Researcher: The target is a YhcH/YjgK/YiaL family protein from Shewanella: MILDSLANRHLYSNLHPRLKLALEFVATTDFSQLAKGVHKVDGDKLLAIINEYETKPQDQEMFEVHRRYADVQYVISGHEEFGYLPFHGQDADIAYDSERDFAKFDYEKHQHQAGFMPLNPGVFAIFFPGDMHMAATLDTPVAVRKVVMKVQLED

The starting binder is a nanobody, numbered sequentially along its chain: DVQLVESGGGLVQPGGSLRLSCAASGRTSILLTMGWFRQAPGKEREFVVAITLNGRTNDAVSLEGRFTISRDNAKNTVYLQINSLRPEDTAVYYCASFVGLSIKRSPEPSLYSYWGQGTLVTVSS

Where does it sit?

Modeller: On a mostly helical stretch of the target from Arg18 to Leu34, plus strand residues Val41 and Asp42. In the binder's CDR1, Arg27 forms a salt bridge with target Asp42, Ser29 hydrogen-bonds to it, and Ile30 rests against it and target Leu21. Arg56 in CDR2 hydrogen-bonds to target Gln33. CDR3 covers the target's Glu24, Phe25, Thr28 and the following loop. All structures and binding outcomes here are computational estimates, not measurements.

Researcher: What does S102F do?

Modeller: It is predicted to be very harmful. Ser102 in CDR3 only grazes target Thr28 and Asp30, and with phenylalanine there is no reliable pose. The ring may be too bulky. The starting design remains the parent.

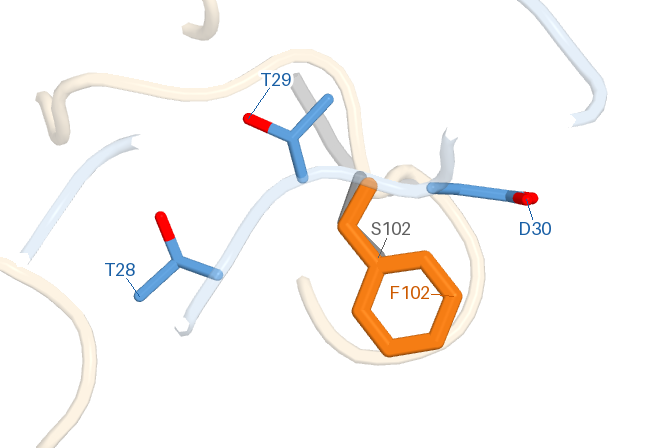
S102F beside target Thr28, Thr29 and Asp30, with the old side chain gray, the new one orange and target residues blue. Dashes in these pictures mark polar contacts in a single prediction; the text counts only contacts that most of the models share.

Researcher: And L32I?

Modeller: That mutant ranks better and becomes the parent. Leu32 in CDR1 lies against target Phe25, whereas isoleucine has no consistent contact in this model. Binder Leu101 gains contact with target Gln33, so the altered branching may help indirectly, by changing how the loops settle.

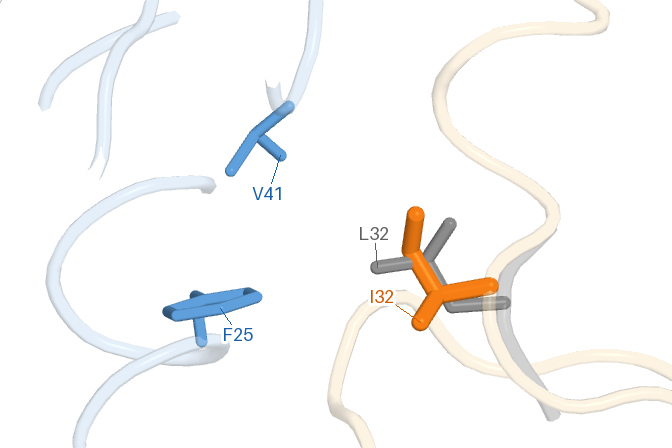
L32I with target Phe25 and Val41.

Researcher: What about G100L?

Modeller: Predicted binding is much weaker. Gly100 in CDR3 hydrogen-bonds through its backbone to target Thr28, and the mutant cannot be placed with confidence. Such a close backbone approach may leave no room for leucine.

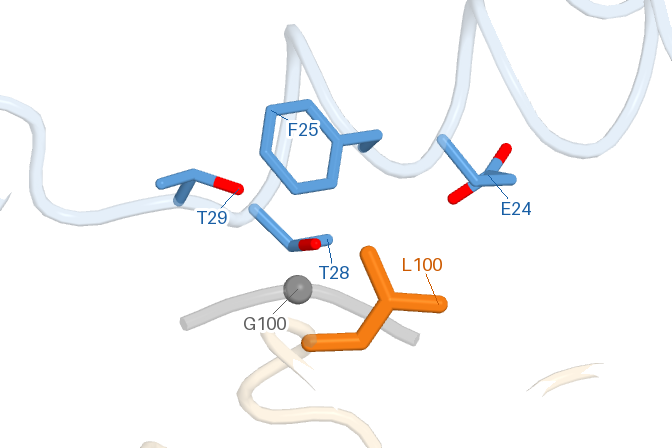
G100L with target Glu24, Phe25, Thr28 and Thr29.

Researcher: How does V99L+S102G fare?

Modeller: It ranks far worse. In the parent, Val99 nestles against target Glu24 and Phe25 while Ser102 makes only light contact; the mutant has no dependable pose. Leucine could crowd the helix, or glycine could loosen CDR3, but their effects cannot be separated.

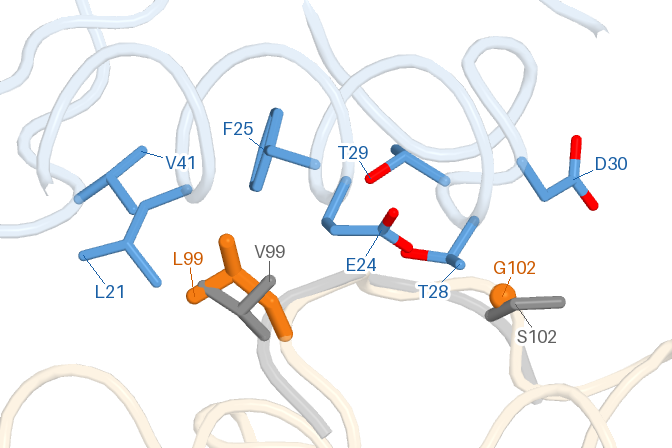
V99L+S102G with target residues including Glu24, Phe25, Thr28 and Asp30.

Researcher: What happens with G100I?

Modeller: It is predicted to bind far worse. No convincing pose remains to preserve glycine's backbone bond to target Thr28. Isoleucine branches right beside the backbone and probably meets the same lack of space as leucine.

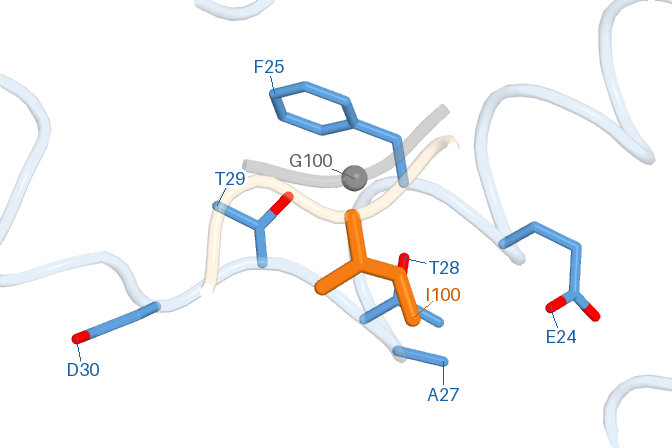
G100I laid onto the parent's pose, near target Phe25, Thr28 and Thr29.

Researcher: And S102D?

Modeller: This change is predicted to be very harmful. Serine's glancing contact with target Thr28 and Asp30 gives way to an uncertain pose. Aspartate is small, so repulsion from target Asp30 is a likelier cause than bulk.

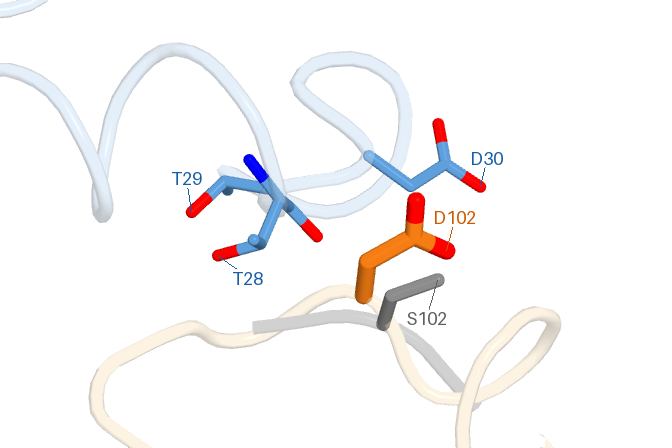
S102D with target Thr28, Thr29 and Asp30.

Researcher: What does G100R give?

Modeller: Much weaker predicted binding. Arginine is flexible and polar, yet it too yields no trustworthy pose where glycine bonds to target Thr28. The position seems to need glycine's small size or its unusual backbone freedom.

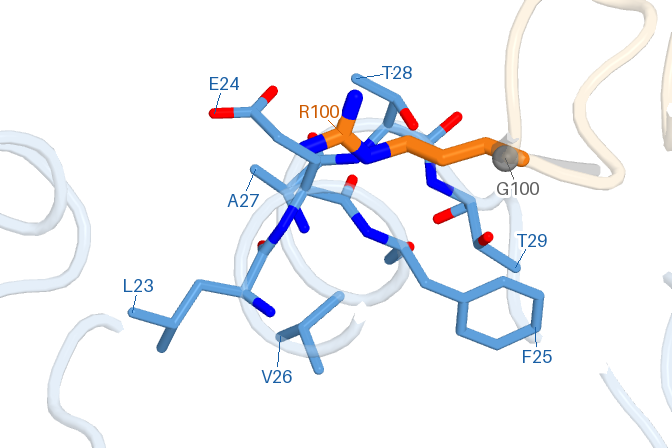
G100R laid onto the parent's pose, along target Leu23 to Thr29.

Researcher: How about S29N+L31G, in CDR1?

Modeller: It ranks worse. Binder Ser29 hydrogen-bonds to target Asp42; asparagine instead leans on that residue and bonds to the backbone of target Val41. Binder position 31 has no regular contact before or after. Binder Arg27 escapes the like charge of target Arg18, but binder Ile30 loses its packing on target Leu21 and Asp42. The loop appears to rearrange at a net cost.

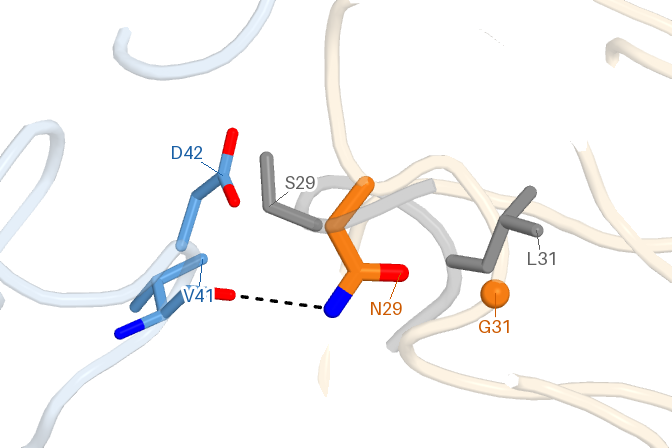
S29N+L31G with target Val41 and Asp42, the parent laid onto the mutant's pose.

Researcher: And F98Y+L101F?

Modeller: The pair is predicted to bind far worse. Binder Phe98 packs against target Thr28. Binder Leu101 touches target Gln33 and Leu34, while its backbone hydrogen-bonds to target Thr29 and Asp30. The mutant lacks a credible pose, and either the added hydroxyl or the new ring could disturb this close fit.

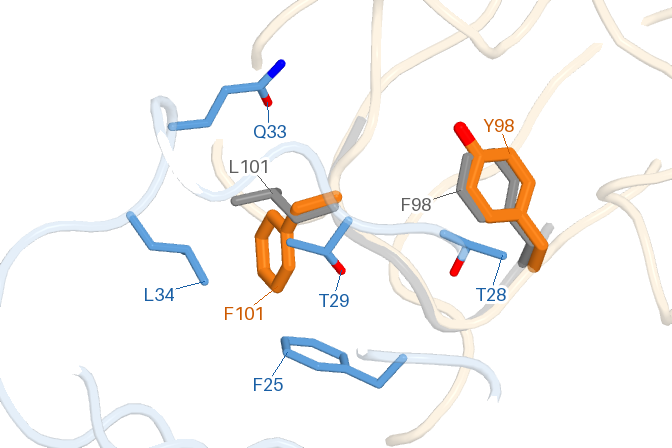
F98Y+L101F with target Phe25, Thr28, Thr29, Gln33 and Leu34.

Researcher: What about G55D+S102N?

Modeller: That is predicted to be helpful, and both changes enter the parent. Binder position 55 has no stable target contact either way. Where serine only brushes the surface, Asn102 hydrogen-bonds to the backbone of target Thr28 and packs against target Asp30, though binder Arg105 loses its bond to the backbone of target Ala27. Unlike aspartate, asparagine has a neutral side chain that donates hydrogen bonds. That plausibly explains the gain, although G55D may contribute.

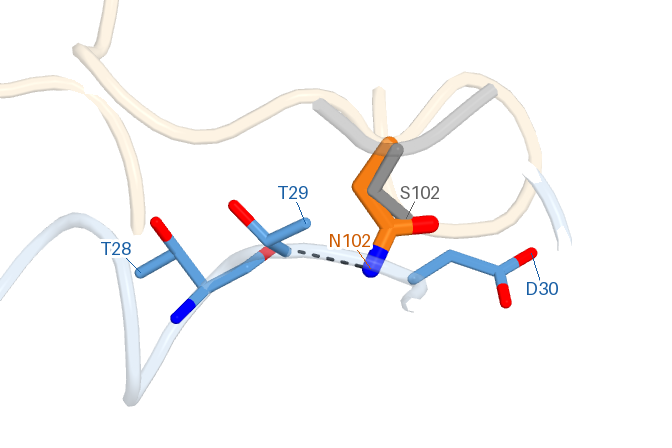
S102N with target Thr28, Thr29 and Asp30.

Researcher: How does I30T+L101I compare?

Modeller: It ranks far below the new parent. Binder Ile30 normally meets target Leu21 and Asp42, and binder Leu101 holds the target loop, but this mutant has no reliable placement. Threonine offers less hydrophobic surface, and isoleucine's shape might fit the loop poorly; either could be responsible.

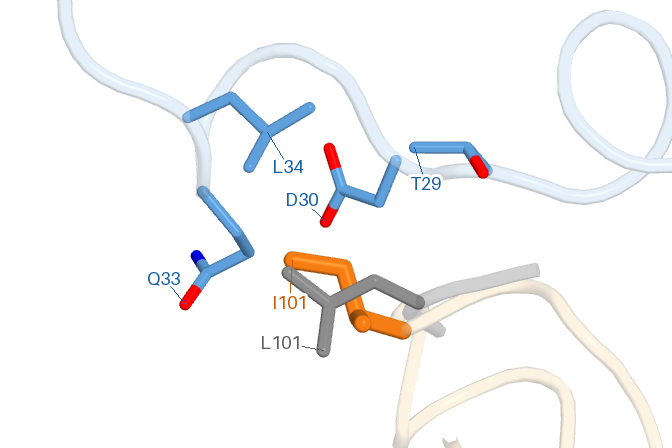
L101I laid onto the parent's pose, with target Thr29, Asp30, Gln33 and Leu34.

Researcher: And N102S+Y114F?

Modeller: Predicted binding is weaker. Serine gives up asparagine's bond to target Thr28 and its packing against target Asp30, merely skimming both. Binder position 114 loses a faint contact with target Leu21. This supports a role for Asn102, again without isolating it.

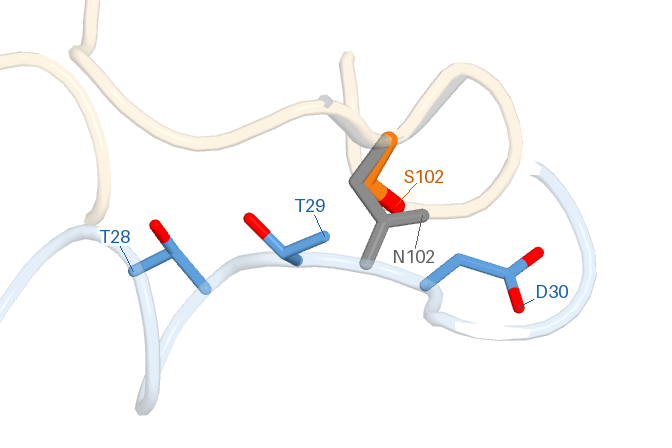
N102S with target Thr28, Thr29 and Asp30.

Researcher: What does I30Y+R56K do?

Modeller: It is predicted to be very harmful. The parent has Ile30 against target Leu21 and Asp42, and Arg56 bonded to target Gln33; the mutant's pose is uncertain. Tyrosine may be too large, and lysine lacks arginine's broad, flat hydrogen-bonding group.

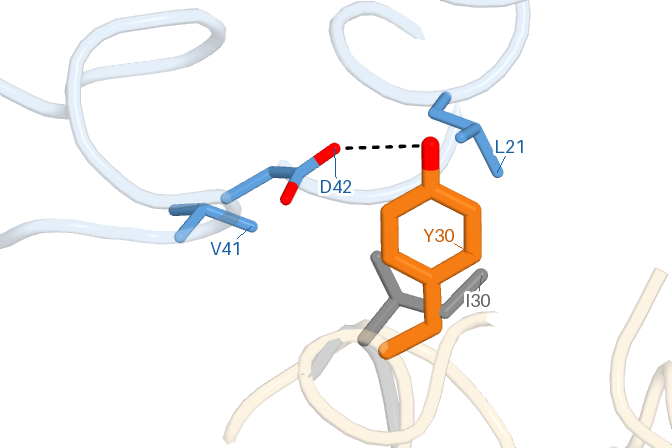
I30Y with target Leu21, Val41 and Asp42.

Researcher: How about L53N+P109E?

Modeller: This mutant is predicted to bind better and becomes the parent. Neither position 53 in CDR2 nor 109 in CDR3 consistently touches the target, before or after. Both become more polar, but the contacts do not explain the gain.

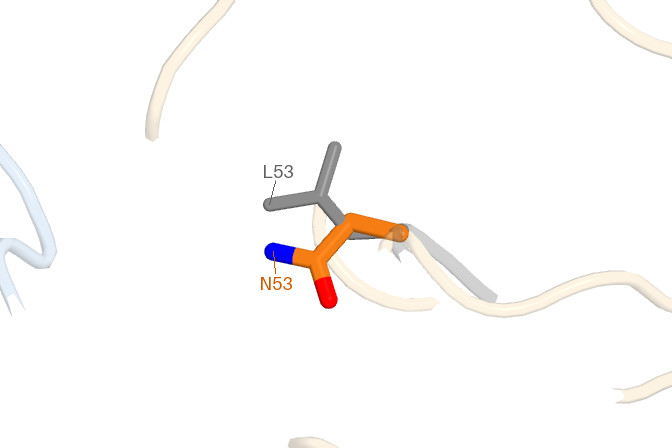
L53N, with no target residue close enough to draw.

Researcher: And I30M+R56K?

Modeller: It ranks far worse. Methionine keeps isoleucine's contact with target Leu21 but not with Asp42, and binder Arg27 loses its salt bridge to that aspartate. Lysine bonds to the backbone of target Gln33, replacing arginine's side-chain bond and packing. Binder Ile32, which lies against target Phe25 in the current parent, shifts to target Val41. Binder Leu111 gains packing on target Thr28, apparently too little to offset the losses.

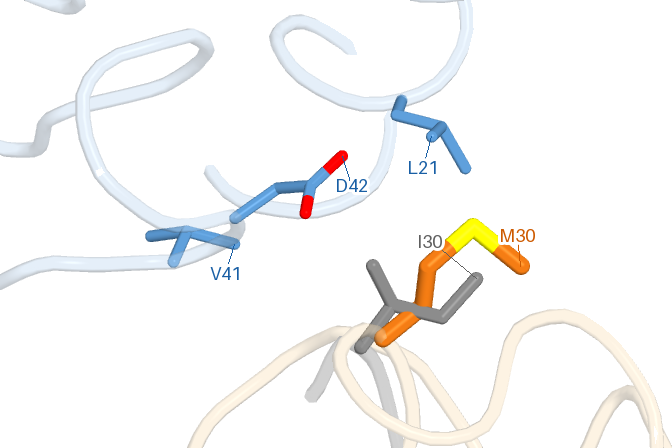
I30M with target Leu21, Val41 and Asp42.

Researcher: What happens with I30V+L101V?

Modeller: It is predicted to bind worse. Binder Val30 still touches target Asp42 but no longer Leu21. Binder Val101 keeps the backbone bonds and the contact with target Leu34, trading target Gln33 for Phe25. Elsewhere, binder Ile103 gains a backbone bond to target Gln33 and binder Leu111 settles on target Thr28, while binder Ile32 leaves Phe25 and Arg56 loses its bond to Gln33. The shorter side chains seem to fill the site less well.

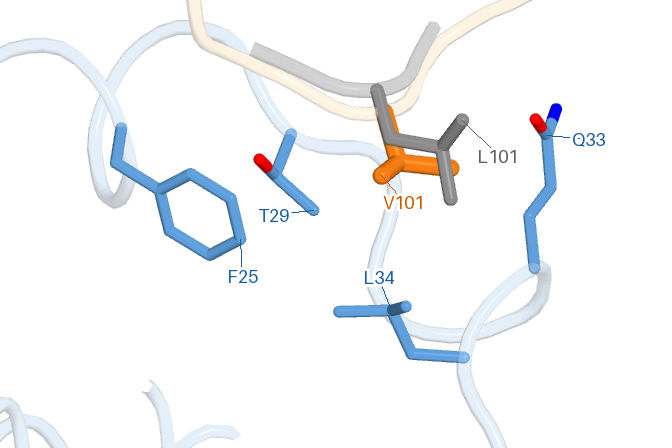
L101V with target Phe25, Thr29, Gln33 and Leu34.

Researcher: And G100L+L111M?

Modeller: Predicted binding is far weaker. In the parent, Gly100 bonds to target Thr28 and Leu111 just reaches it; the mutant has no dependable pose. G100L is already predicted to be very harmful alone, so this says little about methionine.

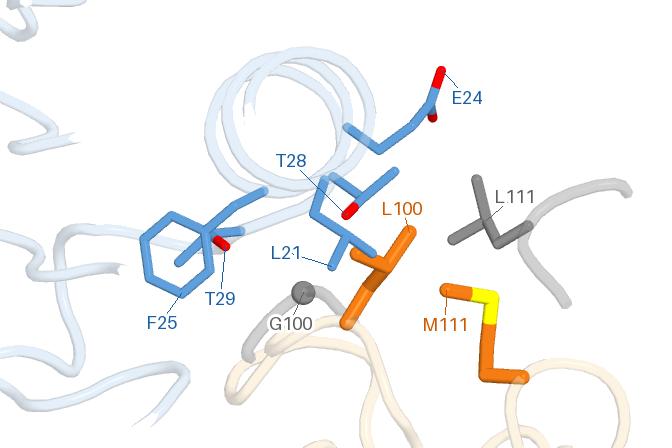
G100L+L111M with target Leu21, Glu24, Phe25, Thr28 and Thr29.

Researcher: Which design comes out best overall?

Modeller: The one carrying L32I+L53N+G55D+S102N+P109E, which ranks far better than the start and has a confidently predicted interface: DVQLVESGGGLVQPGGSLRLSCAASGRTSILITMGWFRQAPGKEREFVVAITNNDRTNDAVSLEGRFTISRDNAKNTVYLQINSLRPEDTAVYYCASFVGLNIKRSPEESLYSYWGQGTLVTVSS

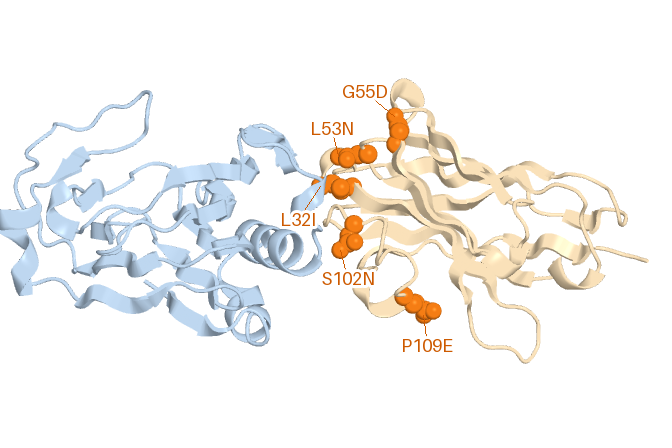
The final complex, with the target pale blue, the binder pale orange and side chains that differ from the start as orange spheres.

Researcher: So what does this target want from a binder?

Modeller: The predictions favor a CDR3 whose backbone lies close against target Thr28 to Asp30. That means glycine at binder position 100 and leucine at 101, with hydrophobic Phe98 and Val99 against the helix. At 102 they favor a compact, neutral hydrogen-bond donor, asparagine.

Around that core, they favor keeping binder Arg27 and Ser29 on target Asp42, binder Ile30 spanning target Leu21 and Asp42, and binder Arg56 on target Gln33, though that evidence comes from contacts and paired changes. Isoleucine is preferred to leucine at binder position 32, beside target Phe25. Polar residues at binder positions 53, 55 and 109 accompany gains without a contact to explain them.

They argue against large side chains at binder position 100, an aromatic ring or negative charge at 102, and combinations that reshape positions 30 or 101 or pull CDR1 away from target Asp42.